Side-chain changes in a minibinder against an SseB N-terminal domain protein

The target is an SseB protein N-terminal domain-containing protein from Pseudonocardiaceae, and the sequence used may represent one domain of it. Its site is broad, with two exposed strand edges flanked by helices and loops that offer both nonpolar and charged side chains.

Target sequence: MPPDITPEMRASAKSNPNTWLYVIDPLFESEADVPPWGVVGAYPVDADGEIEDDFQPNDRYRPSPQALRMPAPAGPVDELLQLIRTGHREAADLAPVLRDATLLLYARSAQEYDVLGFPDDQGRVYVPVCTSEEHVPSAWPGWRLVTGRDIAPLLDGFPLLVNPIGPISAIVPAEHLVD

The starting design is a 74-residue minibinder: MSDEVLEDELGIKVTLKNADEYEKAARKSDFYYAFAERPKTEEEKKKHFNIVDNYKENQKKGKVKLKPKSSKKK

Co-folded model of the target and the binder:
């Protein structure tokens, strides 16, 4: 999947004959030392300064959330989910962050304190939460604020389902939320 | 079939919905670019060429400067 070449890139190539035109992930815009996974690939530039159509991709490239044009994250948990899903953070980083995060737990009303599990189409039961109001499904009758730490002992071994209808969702086994 | 699931050894699953739409959109993203010299000598040309190693070599010599793909978005 070669990135589009802009007129500005073509104009710059005219002053750089016989080079490689490297494409760099926007995550590394201010980095003095771009790591190998930040290099998207390279176009050859010929002796006349023309960019050739022979893009050479870097198979070690890990696209950033910004490069994939993911929506601006609603908060730090959403940002971490984006970074985990794109290979820039470890999935193991998620549980500690969820323990301290304020989450919106499914509730039948604002006064309900039961922790409710819901089966999927295969009968697997999950406890749904959202990281922000914008991720709350319109079908939810309500929600209440909890932390991952407070809800962890109440999960009864069922995993937490984070942002069920969001662009990025996560399933976290209950044992990883307990300190 | 556009959902992509990452699952680790701890059983944590992170799903990106409509993943192919993001990859299609990425071609138009605000990448940065830099020019790097090609191998110049016959001995350099005979070595196994790797575009990342070539970039890193030029980076160590201070020969790369990052430019935004499109200045209109600044």
């Amino acid at each position: 999947m070669p990135p589009d070449i802009t007129p500005e890139m073509r104009a710059s190539a005219k002053s750089n004959p016989n080079t490689w035109l490297y494409v760099i992930d926007p995550l590394f815009e201010s980095e003095a030392d771009v790591p190998p996974w930040g290099v998207v690939g390279a176009y050859p530039v010929d002796a006349d300064g023309e960019i050739e159509d022979d893009f050479q991709p870097n198979d070690r490239y890990r696209p950033s959330p910004q490069a994939l044009r993911m929506p601006a994250p609603a908060g730090p948990v959403d940002e971490l989910l984006q970074l985990i899903r794109t290979g820039h953070r470890e999935a193991a980083d998620l549980a500690p962050v969820l323990r301290d995060a304020t989450l919106l737990l499914y509730a039948r009303s604002a006064q309900e304190y039961d922790v409710l599990g819901f089966p999927d189409d295969q009968g697997r039961v999950y406890v749904p939460v959202c990281t922000s109001e914008e991720h709350v499904p319109s079908a939810w009758p309500g929600w209440r604020l909890v932390t991952g730490r407070d809800i962890a002992p109440l999960l009864d071994g069922f995993p937490l389902l984070v942002n069920p209808i969001g662009p990025i969702s996560a399933i976290v086994p209950a044992e990883h939320l307990v300190d | 079939m556009s959902d992509e699931v990452l699952e680790d050894e701890l059983g944590i699953k992170v799903t990106l919905k409509n993943a192919d739409e993001y990859e299609k959109a990425a071609r138009k993203s605000d990448f940065y670019y830099a020019f790097a010299e090609r191998p110049k000598t016959e001995e350099e040309k005979k070595k196994h060429f790797n575009i990342v190693d070539n970039y890193k070599e030029n980076q160590k010599k201070g020969k790369v400067k990052l430019k935004p793909k499109s200045s209109k978005k600044k």

All structures and binding effects described here are computed rather than measured. Each mutant is made from, and compared with, the best design so far, called the reference. Mutations are always in the binder, and target residues are labeled as such.

The first mutant is L10V+A36G+F49I. Loop residues L10 and F49 lie against target H176 and W20, respectively, while A36 in strand 3 pairs with the backbone of target W20 and touches target Y22. The predicted verdict is neutral, so the reference stays. V10 keeps its contacts and G36 keeps the backbone pairing, but the packing at positions 36 and 49 disappears. That packing may matter little, or new contacts from binder helix 3 may offset its loss.

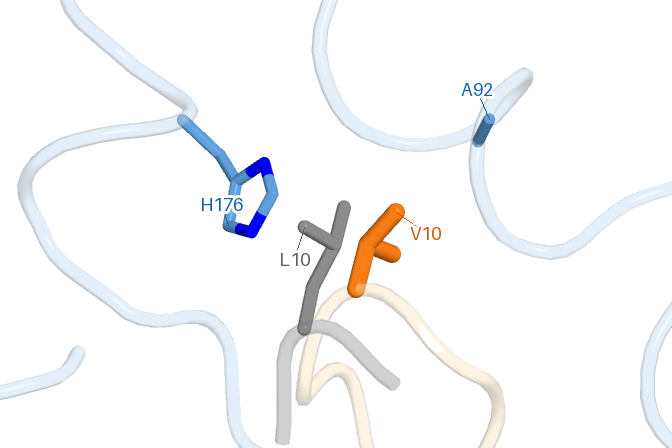
L10V beside target A92 and H176, with the old side chain gray, the new one orange and target residues blue. In every panel, a dashed line is a polar contact in that particular model; a bond that most other predictions lack is treated as absent in the text.

In R27P+S71N, the helix 1 arginine originally touches target M1 and bonds to the backbone of target D4, and the loop serine hydrogen-bonds to target E8. Against the reference, predicted binding is about equivalent, and the mutant is set aside. Neither new residue holds a steady contact. Proline lacks an amide hydrogen to donate, yet the lost bonds appear dispensable here.

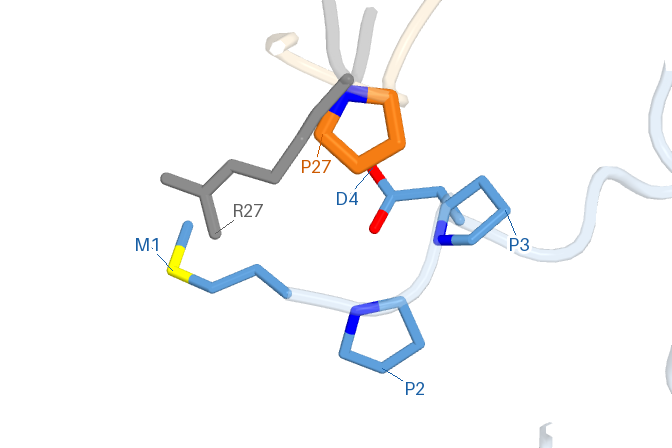
R27P with target M1, P2, P3 and D4.

I12K changes a strand 2 residue that sits among target A91, V172 and H176. The computed result is a large regression from the reference, and the mutant is rejected. The binder can no longer be placed reliably on the target. A likely explanation is that this mostly nonpolar patch suits a branched hydrocarbon and cannot compensate for burying lysine's charge.

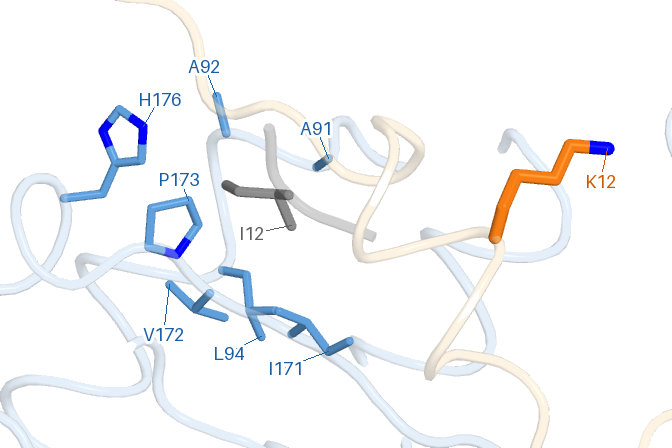
I12K, laid onto the reference pose, near target A91, L94, V172 and H176.

R27L+R38L+K69E replaces three basic residues. R27 contacts target M1 and D4. In the loops, R38 lies along target N18, T19 and W20 and bonds to the target backbone, while K69 meets target D4, T6 and M9. The modeled complex suggests little change in binding, so the reference stands. L27 shifts toward target Q66, A67 and R69, L38 keeps the packing without the hydrogen bonds, and E69 disengages. None of these positive charges seems essential.

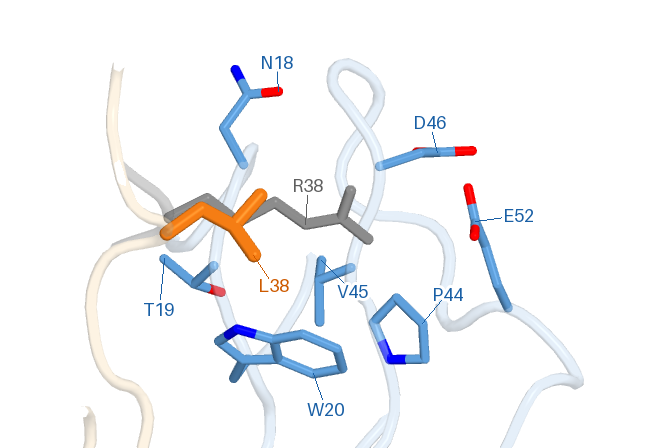
R38L with target N18, T19, W20 and V45.

Consider L16D+Y22S+N54W. L16 in strand 2 touches target M70, R85 and I168, binder Y22 in helix 1 rests on target L68 and M70, and N54 in helix 3 hydrogen-bonds to target Y22. The mutations are expected to leave the complex about as stable, and are not kept. S22 and W54 only graze the target, but D16 forms a salt bridge with target R85, which may repay some of the lost packing.

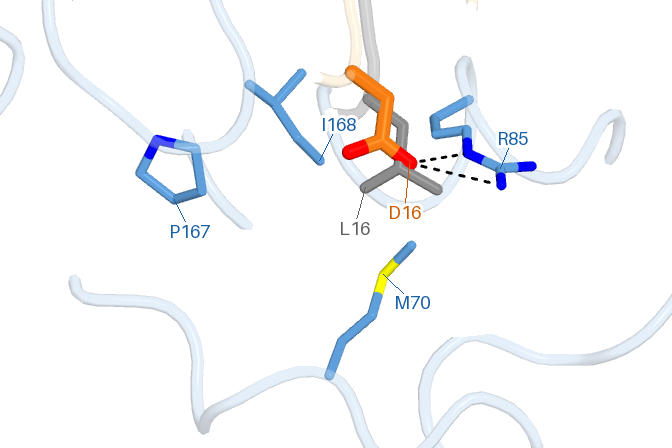
L16D with target M70, R85, P167 and I168.

Y22L+Y32R alters the same helix 1 tyrosine and one in strand 3, which pairs with target I24 and touches target P26 and E29. The computed verdict is neutral, and the reference is unchanged. L22 just brushes target L68. R32 retains the backbone pairing, leans on target I24 and bonds to the backbone of target F28. Strand pairing uses main-chain atoms, which probably helps explain the tolerance.

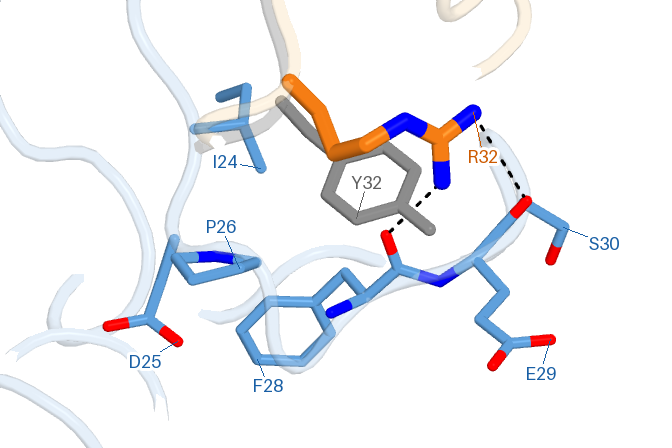
Y32R with target I24, P26, F28 and E29.

A26F enlarges a helix 1 residue whose methyl group touches only target L68. Compared with the reference, predicted binding is stronger, and this mutant becomes the reference. The ring reaches target P3, Y61 and A67 as well as L68. It appears to fill a nonpolar hollow that alanine leaves vacant, and because the mutation comes alone, the gain can be assigned to it.

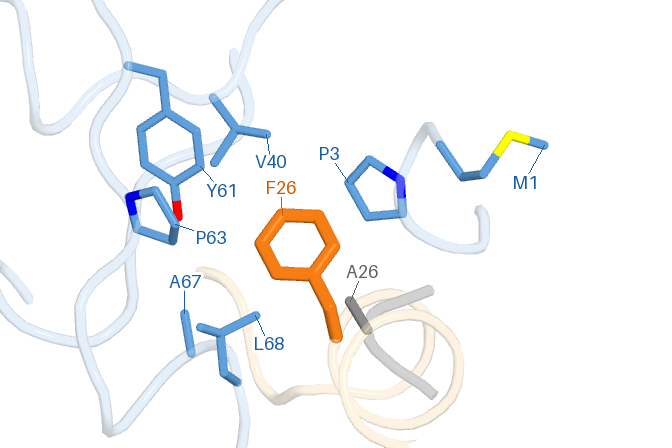
A26F with target P3, V40, Y61, A67 and L68.

Y22A+F26L+Y33K removes three aromatic rings. Binder Y22 touches target L68 and M70, F26 occupies the hollow, and Y33 in strand 3 lies against target M9, S12 and L21. The prediction is a severe regression from the reference, and the mutant is discarded. No dependable bound arrangement emerges. Lost ring packing and a charge near nonpolar residues are plausible causes, but their effects cannot be separated.

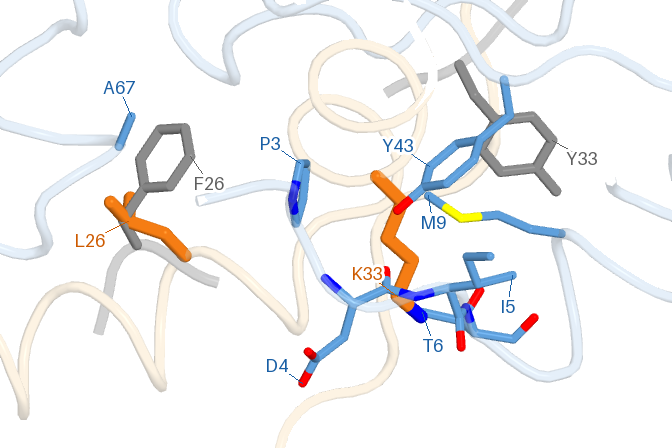
F26L and Y33K, laid onto the reference pose, near target P3, M9, Y43 and A67.

In F49M+Q59V, the loop phenylalanine starts against target W20, and the helix 3 glutamine bonds to the backbone of target A32. The modeled complex suggests tighter binding, so both mutations enter the reference. M49 makes no lasting contact, whereas V59 touches target E31, and binder Y55 gains hydrogen bonds to target Y22 and E31. Helix 3 may sit more favorably, despite losing the salt bridge from K56 to target D33. Neither mutation can be credited alone.

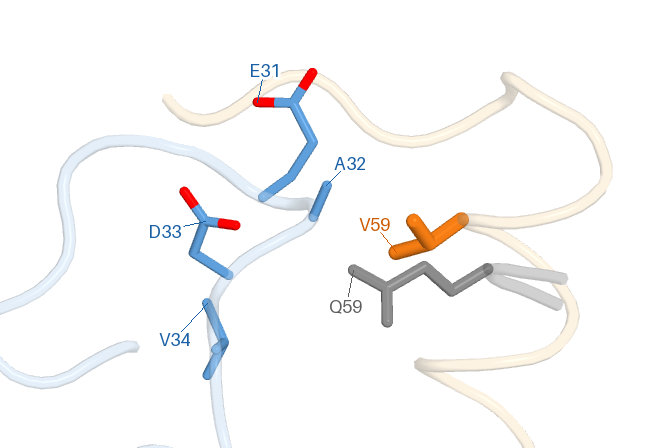
Q59V with target E31, A32, D33 and V34.

L10F places a ring at the loop position that touches target H176 and bonds to it through the binder backbone. This is expected to leave binding essentially unchanged, and leucine stays. Phenylalanine makes the same contacts, as valine did, suggesting that the position accepts nonpolar side chains of various sizes.

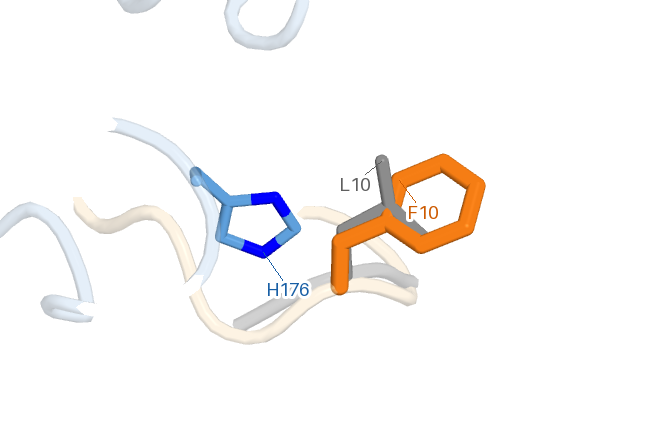
L10F beside target H176.

V64N puts an amide in place of a loop valine that rests against target E31. The predicted verdict is a loss, so valine is retained. N64 still touches target E31, but binder Y55 loses its bond to that residue's backbone. Asparagine may pay a cost for shedding water without gaining a hydrogen bond, although the contacts alone do not settle the cause.

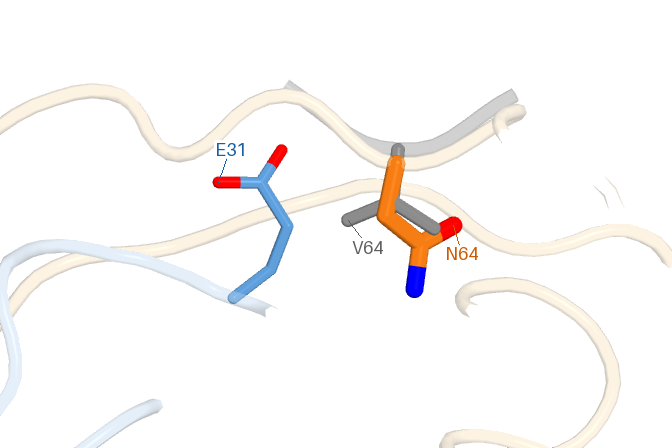
V64N beside target E31.

F26K replaces the ring now surrounded by target P3, V40, Y61, A67 and L68. Relative to the reference, modeled binding is weaker, and F26 stays. Lysine reaches only target P63 and L68, and neighboring binder R27 loses its backbone bond to target D4. Like alanine, a slender charged chain presumably cannot fill the hollow as a broad ring does.

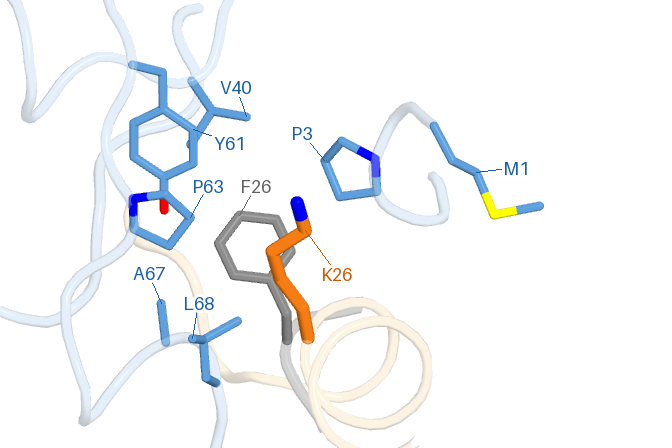
F26K with target P3, V40, Y61, P63 and L68.

A25M+A34V enlarges two alanines: A25 in helix 1 touches target R69, and A34 in strand 3 pairs with target Y22. The computed result is a regression from the reference, and neither is kept. Both contacts persist and V34 adds one with target E31, but binder F26 loses target P3, and binder F31 loses target I24 and D25. Extra bulk at either position may displace these neighbors.

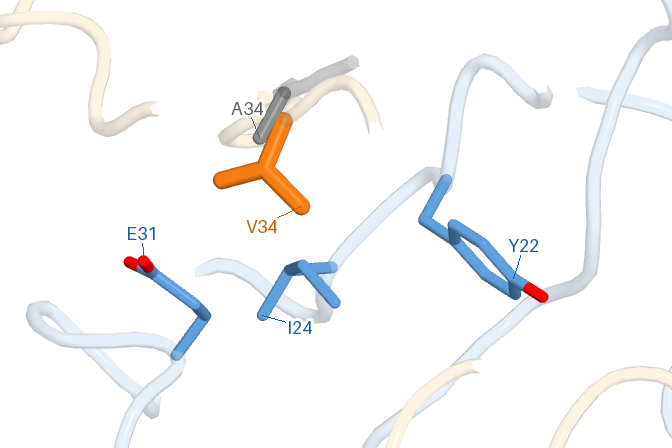
A34V with target Y22, I24 and E31.

In L10F+F31I+K56Y, L10 touches target H176, loop residue F31 spreads over target P3, V23 through P26, V40 and A67, and K56 in helix 3 meets target P36. The modeled complex suggests that binding tightens, and the mutant becomes the reference. I31 keeps only target P3, V23 and I24, while Y56 holds target P36 and adds a bond to the backbone of target V34. Since L10F alone is neutral, the gain probably involves one or both of the other mutations.

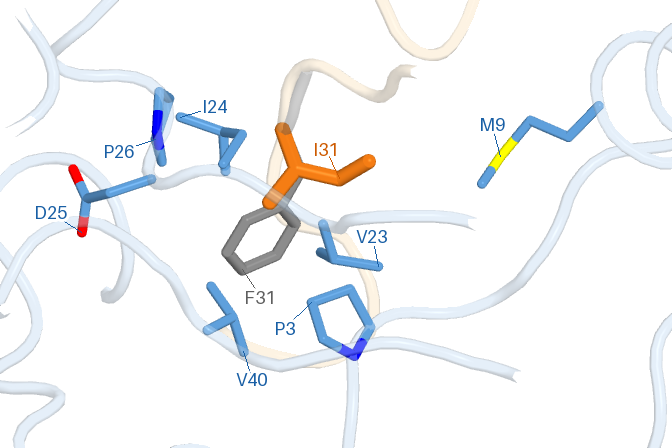
F31I with target P3, V23, I24, P26 and V40.

R27V+S29N changes helix 1 and the following loop. R27 touches target M1 and holds target D4 by a backbone bond and a salt bridge, while S29 bonds to the backbone of target A67. The pair is expected to weaken the complex greatly, and is rejected. V27 keeps only target M1. N29 adds bonds to target Q66 and R69, yet binder F26 and I31 both leave target P3. Earlier mutants tolerate losing R27, so disturbed local packing is a likelier cause than the missing charge alone.

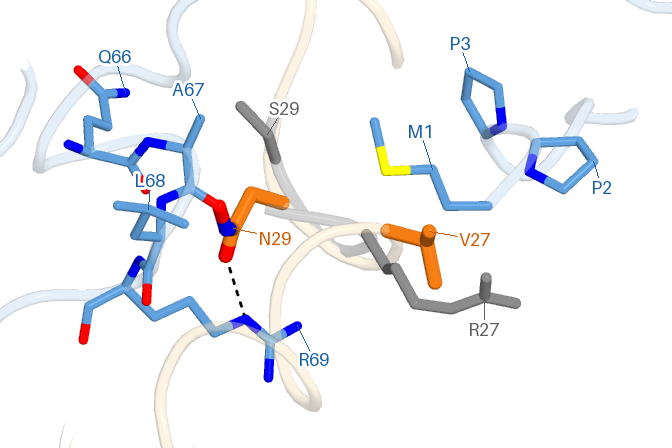
S29N and R27V with target M1, P3, Q66, A67 and R69.

E4D shortens a strand 1 side chain that forms a salt bridge with target R85. The predicted verdict is neutral, and glutamate remains. Aspartate preserves the bridge and adds a backbone hydrogen bond to the same arginine, so either acid seems to serve.

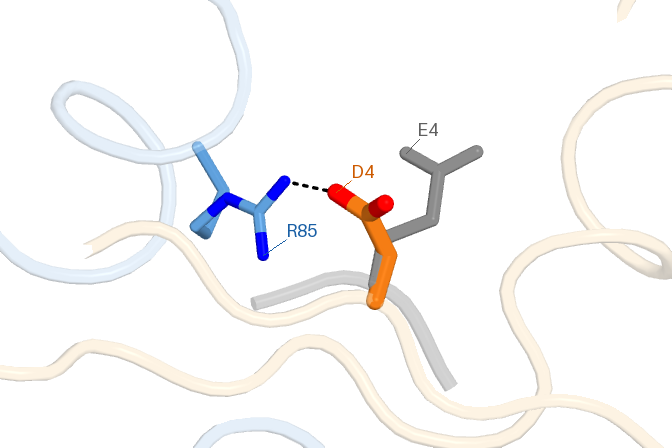
E4D beside target R85.

The best design carries L10F+A26F+F31I+F49M+K56Y+Q59V. It is predicted to bind far better than the start, and its interface is modeled with confidence.

Final sequence: MSDEVLEDEFGIKVTLKNADEYEKAFRKSDIYYAFAERPKTEEEKKKHMNIVDNYYENVKKGKVKLKPKSSKKK

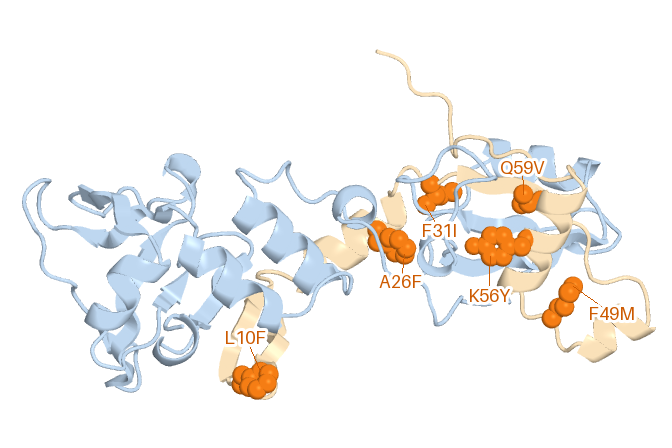
The whole final complex, with the target pale blue, the binder pale orange and side chains that differ from the start as orange spheres.

The predictions favor a binder that pairs with both target strand edges, strand 2 along target S169 to I171 and strand 3 along target W20 to I24. The clearest side-chain preferences are a branched nonpolar residue at binder position 12, an aromatic ring at 26 and valine over asparagine at 64. Combined mutations support, less directly, I31, M49, Y56 and V59, along with retaining Y33, S29 and the small A25 and A34. Binder position 10 accepts several nonpolar residues, and position 4 takes either acid.

The predictions disfavor lysine at binder position 12 or 26, stripping the rings from 22, 26 and 33 together, and changes that pull F26 and residue 31 away from target P3 and the nearby strand. On this target, added hydrogen bonds are not expected to make up for disturbing that nonpolar fit.